A minibinder against a Dabb family protein from Chitinophagaceae

The starting design was an 83-residue minibinder that lay against two regions of its target, a Dabb family protein from Chitinophagaceae. Structures and binding outcomes alike were predicted by computer, and none was measured in an assay.

Target sequence: MTHFSRRKFLGTASLATLATTAFGCISTNSRNTLQQPKQKLMHQVYYWLKNPDSEDDKQKLIKGLHELVTVKQIKYSHIGVPQVFKADDPLKNYHISLLMIFDEPSGIDEYHKDDIHQKFVKDCGGLWSKTIKFDALAV

Starting binder sequence: PSVKEIELNQQGQLVVYLDEEENKFITLRLSEVINLSEEQLLEAIKDAIIRDDIYFESDEEKEETIQESLEDVKEVLEELKNQ

Co-folded model of the target and the binder:
């Protein structure tokens, strides 16, 4: 992994680390009428609250999430808390979880553009210190 | 609110860190941005901010972060082209 400082490029990465450009040619990207895959997309987000002892902040985030999942492209949603909270596991000590299912991958792009999503980030984004996100295609 | 570090990961993504704790960041796929015009790169950064749920306390902070990200990413892309 190559790091670049803000003022000075400090990376020691060779152009060989750009071998991930082996994504191949994007020749399939030439048609606007390309039939979209019928794979559902699962979008998961785990939130860490800045103030985990604030019940008001927690409820504000939960309320915002319930409004967020009204975006019409979201076909299934789940908003939760850890069933068992393990404070000593930094990978699993999140405070709130979100799951969303879209019928196809393009749905998440429409979700990001939706005013409901933008309002959610504006209203609630100051409540969390960290998120972890996973996107997965159905098989 | 400013760009703190830019990292190129093994998946070919530039990770642009916006805080010291590395909890706030955007990602840009190098292959998609390396040959963009400045105007196109600006739009890619704005799109990443939306996609990555970046919160700003003010419109001024948002605009400052966008402009700084544009300048810093341009510098990194130029350095990568010269390697």

The binder's first strand ran along the target's N-terminal segment, with Ile6 pairing its backbone with target Phe4. Its third helix covered target Phe4 and Phe9 and made salt bridges to target Arg6. In the other region, the end of the binder's second helix and the following loop, from Ile50 to Tyr55, met target His112, His117, Val121, Gly125, Gly126 and Lys133. This design served as the current lead until another improved on it.

Gln11Asn, Arg51Leu and Glu68Gln were modeled together, and they appeared to impair binding. Binder Arg51 had rested on target His112 and made a backbone hydrogen bond to it, Glu68 had formed a salt bridge with target Arg6, and loop residue Gln11 had no lasting contact. The new design could not be placed reliably on the target. Removing the two charged side chains may have mattered, but their effects could not be separated. The replacements were dropped.

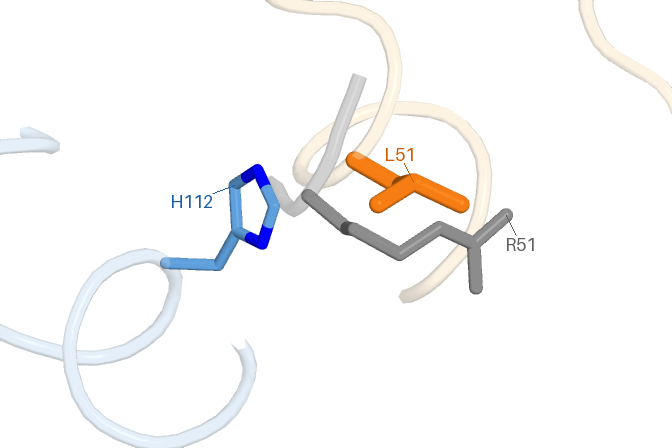
Arg51Leu beside target His112, with the old side chain in gray, the new one in orange and target residues in blue. The close-ups each come from a single predicted structure, whose polar contacts are dashed; some don't hold up in repeat predictions, and the text doesn't count them.

The sequence containing Ile6Ala was predicted to bind more loosely. In the binder's first strand, Ile6 had both lain against target Phe4 and paired with its backbone, whereas the alanine design had no dependable placement. Alanine can make the same backbone bonds, so the loss probably came from giving up isoleucine's hydrophobic bulk and preference for strands. Ile6 stayed.

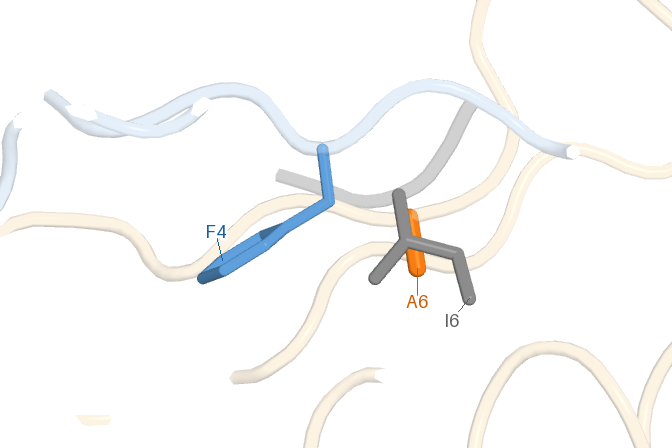
Ile6Ala near target Phe4, with the variant laid onto the earlier design's pose.

What Leu30Ser produced in the prediction was much tighter binding. Leu30, in the binder's first helix, had only grazed target Leu18, and serine made no persistent contact. The binder settled differently on the target, so the small polar side chain may have helped indirectly, but the contacts did not explain the gain. This design became the current lead.

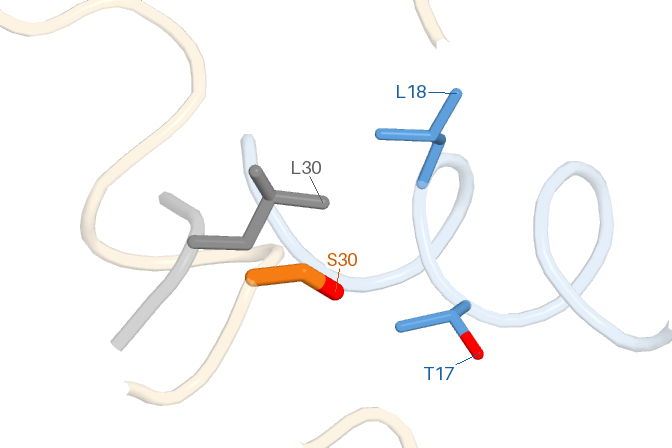
Leu30Ser with target Thr17 and Leu18.

Following Asp52Glu, predicted binding was enhanced. At the end of the binder's second helix, Asp52 had made a backbone hydrogen bond to target Lys133. Glutamate kept that bond and added a salt bridge to the same lysine as the binder shifted. Its extra methylene plausibly brought the negative charge within reach. The replacement was carried forward.

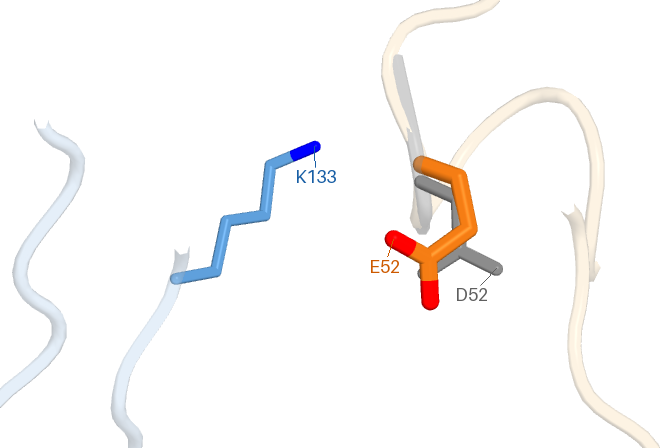
Asp52Glu with target Lys133.

Glu22Lys, Ile50Leu and Ile54Val, modeled as a set, appeared to enhance binding. In the binder's second helix, Ile50 had touched target His112 alone, while leucine, in an adjusted pose, also reached Lys113 and Gln118. Loop position 22 stayed clear of the target, and position 54 only brushed target Val121 before and after. Leucine's branching farther from the backbone may have suited this helical surface, though the gain belonged to the set. All three entered the current lead.

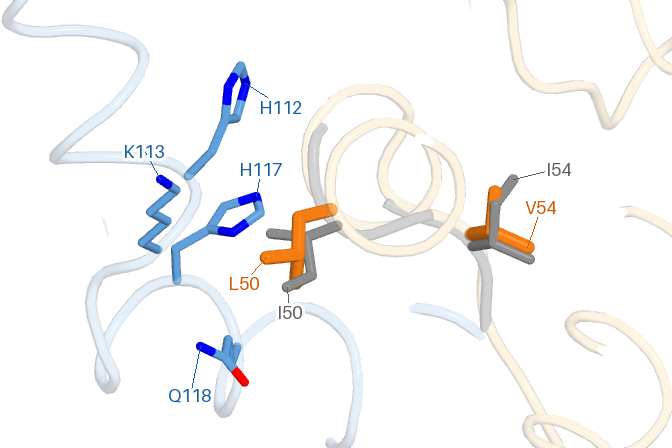
Ile50Leu and Ile54Val with target His112, Lys113, His117 and Gln118.

The sequence containing Glu52Tyr was expected to bind far more loosely. In the current lead, binder Glu52 held its backbone hydrogen bond to target Lys133, although the salt bridge was no longer evident. Tyrosine lost the bond and hardly met the lysine, and the binder moved. A bulky neutral ring seemed to suit this spot less well than either acidic side chain. Glu52 was retained.

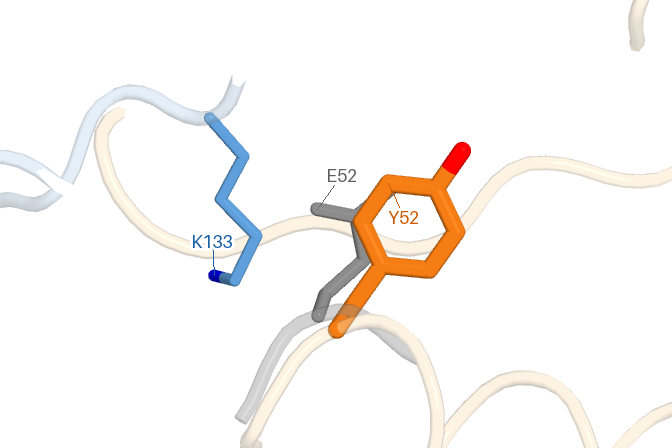
Glu52Tyr with target Lys133.

Glu75Asp produced essentially unaltered binding in the prediction. Glu75, on the binder's third helix, had no regular partner on the target. The shorter aspartate lay against target Phe9 in a shifted pose, but a charged group is a poor match for a hydrophobic ring, which may be why the contact brought no clear benefit. The current lead stood.

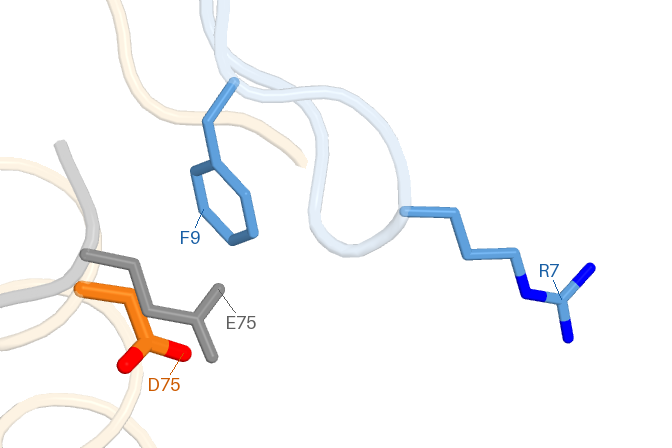
Glu75Asp with target Arg7 and Phe9.

Following Glu5Ala, Asp72Glu and Lys81Glu, computed binding was about the same. In the binder's first strand, Glu5 had rested on target Leu10, whereas alanine only skimmed Phe9. In the third helix, the longer Glu72 turned a marginal contact with target Arg6 into a salt bridge, and position 81 stayed out of contact. A loss and a gain may have canceled, or neither may have mattered much. None of the three was kept.

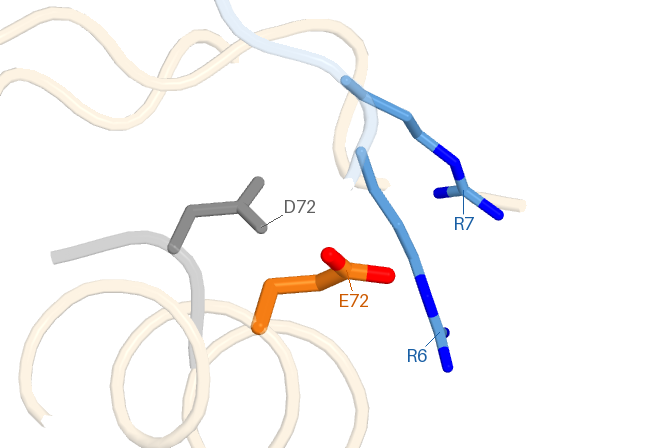
Asp72Glu with target Arg6 and Arg7.

When Glu79Trp was modeled, it appeared to leave binding largely unaffected. Glu79, in the binder's third helix, had no stable contact in the current lead. Tryptophan settled on target Leu15, and the accompanying movement brought binder Leu8 onto target Leu18. These hydrophobic pairings looked reasonable, yet extra contact with this part of the target did not yield a better prediction. The design was set aside.

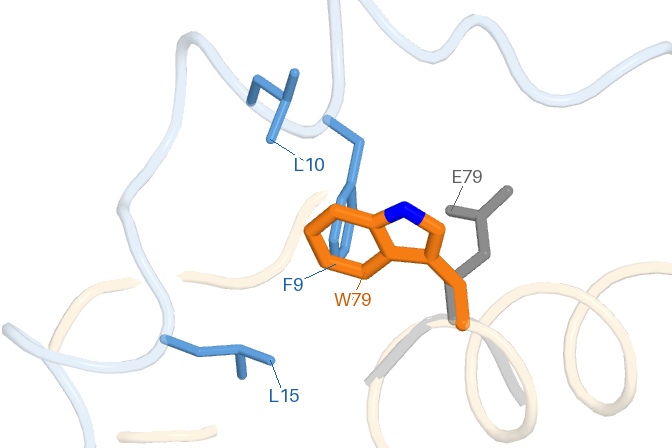
Glu79Trp with target Phe9, Leu10 and Leu15, the old binder laid onto the new pose.

The sequence containing Arg51Tyr was predicted to bind much more loosely. Like the arginine before it in the binder's second helix, tyrosine lay on target His112, and it added a hydrogen bond to target Asp109. However, the binder shifted and its Leu50 came away from His112. The rigid ring may have made its own contacts at its neighbor's expense, and the lost positive charge could also have counted near Asp109. Arg51 stayed.

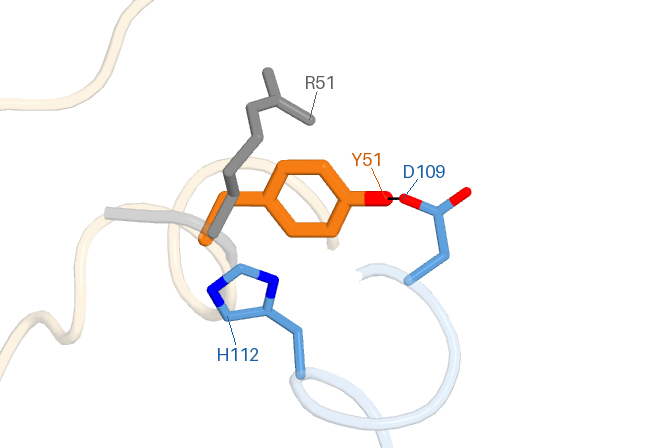
Arg51Tyr with target Asp109 and His112.

What Glu5Ala, Leu50Ile and Asp53Glu produced together was weaker predicted binding. The binder moved, Ala5 lost the contact with target Leu10, and Ile50 touched His112 without reaching Lys113 or Gln118. In the binder's loop, Glu53 preserved aspartate's hydrogen bond to target His117, contact with Val121 and salt bridge to Lys133, and also leaned on His117. The narrower reach at position 50 fitted the earlier gain with leucine, but no replacement here was tested alone. The current lead was unchanged.

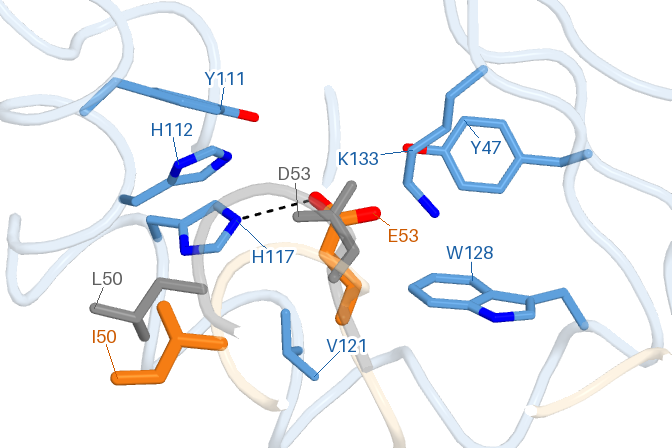
Asp53Glu and Leu50Ile among target residues including His112, His117, Val121 and Lys133.

Following Ile6Val, Arg51Tyr and Asp72Glu, predicted binding was greatly reduced. Binder Ile6, which in the current lead paired with the backbone of target Lys8, gave way to a valine with no lasting contact, and position 72 lost its light touch on target Arg6. Tyr51 remained on target His112, but the binder shifted and Leu50 left both His112 and Lys113. Arg51Tyr had caused a similar loss alone and could have accounted for much of this one. The set was discarded.

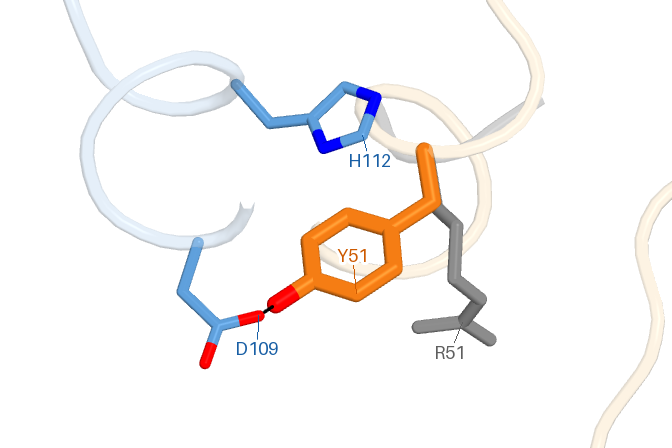
Arg51Tyr with target Asp109 and His112, the old binder laid onto the new pose.

Tyr55Glu, once modeled, appeared to impair binding severely. Tyr55, in the loop after the binder's second helix, had lain over target Gly125 and Gly126, and with glutamate no trustworthy arrangement of the complex emerged. Glycines leave the backbone exposed, offering a surface that a flat ring can cover. A flexible, charged side chain was presumably a poor substitute. Tyr55 was retained.

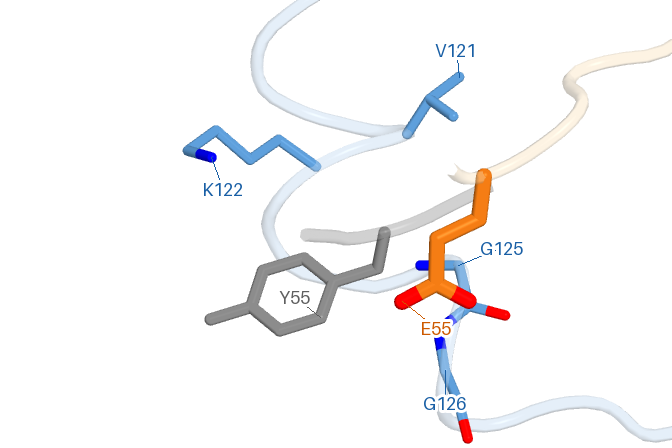
Tyr55Glu with target Val121, Lys122, Gly125 and Gly126.

The sequence containing Val3Asp, Lys4Gln and Val54Leu was expected to bind far more loosely. Near the binder's N-terminus, Val3 had grazed target Ser5, and Lys4 the stretch from Ser5 to Arg7 and Lys8. Both replacements lost these contacts as the binder moved, while Leu54, like valine, scarcely reached target Val121. Such faint contacts did not explain so large a drop, and the design was not kept.

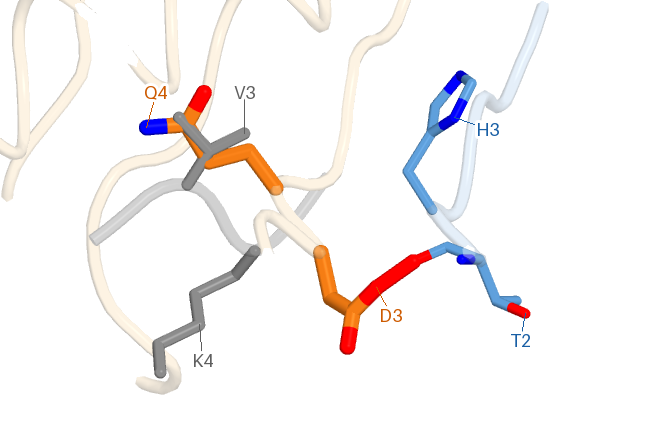
Lys4Gln and Val3Asp with target Thr2 and His3, the old binder laid onto the new pose.

Ile6Gln, Arg51Asp and Tyr55Phe produced much weaker binding in the prediction. In a changed pose, binder Gln6 lay on target Phe9 and no longer paired with the Lys8 backbone. Asp51 stayed on target His112, hydrogen bonded to it and formed a salt bridge with target Arg31. Phe55 still covered the target glycines, so that contact did not require the hydroxyl. The lost strand pairing or the charge reversal seemed likelier causes, though neither was isolated. The current lead held.

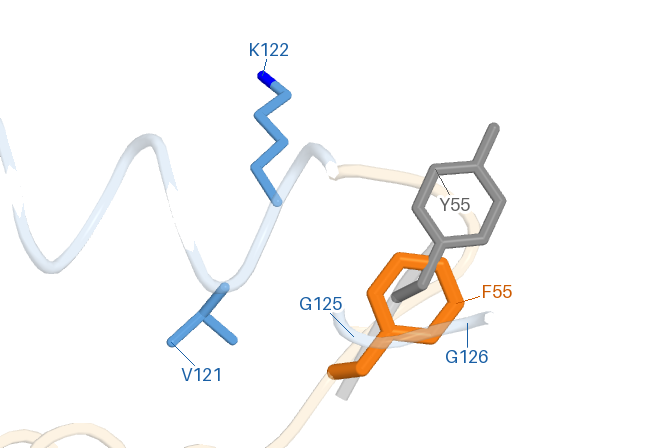
Tyr55Phe with target Val121, Lys122, Gly125 and Gly126.

Following Leu8Ala, Leu50Phe and Lys81Val, computed binding was sharply reduced. Strand residue Leu8 had only brushed target Gly11, while alanine met Phe9 and paired with the Thr12 backbone. As the binder moved, its Leu80 gained target Leu15 and Leu18, and the previously uninvolved position 81 grazed Leu15. Phe50, however, kept only Gln118 of leucine's target partners. Losing His112 and Lys113 may have outweighed the gains along the N-terminal segment. These replacements were dropped.

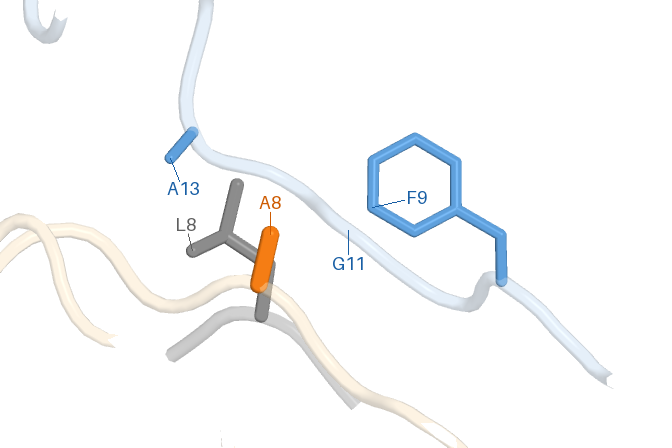
Leu8Ala with target Phe9, Gly11 and Ala13.

Gln83Arg was modeled and appeared to leave binding about as it was. Neither glutamine nor arginine at the binder's C-terminus held a consistent contact with the target, although the pose changed. The added positive charge apparently found no partner, and Gln83 stayed.

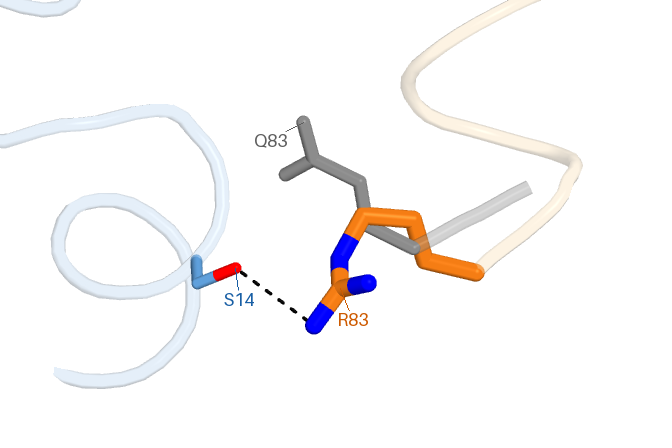
Gln83Arg with target Ser14, the old binder laid onto the new pose.

The sequence containing Glu75Thr was predicted to bind with nearly unchanged tightness. The binder shifted, but this third-helix position had no lasting target contact with either side chain. Together with the aspartate result, this suggested that neither its length nor its charge mattered much. The replacement was not adopted.

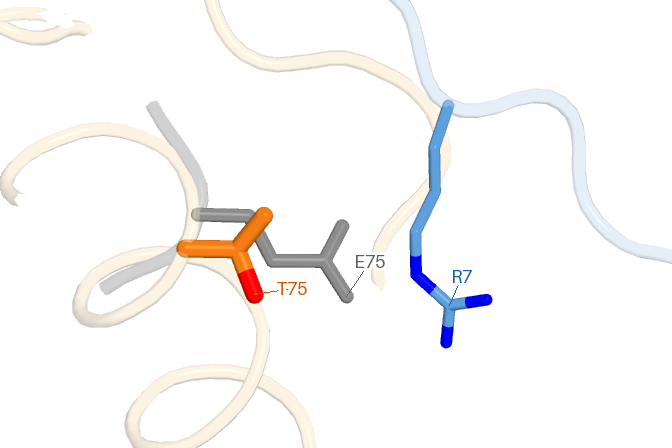
Glu75Thr with target Arg7.

What Glu68Asp produced was virtually unaltered predicted binding. Glu68, in the binder's third helix, only just reached target Arg6 in the current lead, and the shorter aspartate lost that contact as the binder moved. The salt bridge seen in the starting design had already faded, so there was probably little to lose. The current lead remained in place.

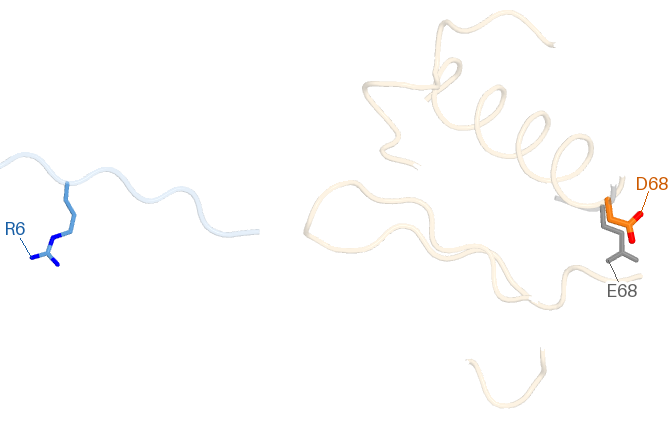
Glu68Asp with target Arg6.

The best design overall carried Glu22Lys, Leu30Ser, Ile50Leu, Asp52Glu and Ile54Val. It was predicted to bind far better than the starting design, and its interface was modeled with confidence.

Final binder sequence: PSVKEIELNQQGQLVVYLDEEKNKFITLRSSEVINLSEEQLLEAIKDAILREDVYFESDEEKEETIQESLEDVKEVLEELKNQ

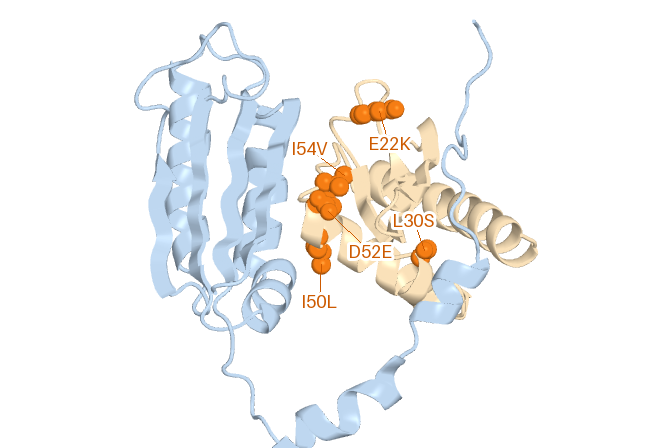
The whole final complex, with the target in pale blue, the binder in pale orange and side chains that differ from the start as orange spheres.

The predictions favored an interface centered on binder positions 50 to 55. They preferred leucine at 50, spanning target His112, Lys113 and Gln118, and arginine at 51, lying on His112 without displacing that leucine. They favored an acid at 52, glutamate over aspartate, beside target Lys133. Asp53 linked target His117, Val121 and Lys133, and although glutamate kept those contacts, it appeared only in a design predicted to be weaker. Position 55 seemed to need an aromatic ring over target Gly125 and Gly126, with tyrosine the best-supported choice.

Away from that center, the predictions favored isoleucine at binder position 6, whose backbone paired with target Lys8, and serine over leucine at 30, for reasons the contacts left unclear. Binder Glu5 on target Leu10, Asn23 on Lys130 and Val76 on Phe9 completed the interface. The replacements tried at 75, 79 and 83, and aspartate at 68, made little difference. The clearest things to avoid were tyrosine at 51 or 52, glutamate at 55 and alanine at 6. New contacts along the target's N-terminal segment brought no clear predicted benefit, and every design that pulled position 50 off His112 was predicted to bind much more weakly.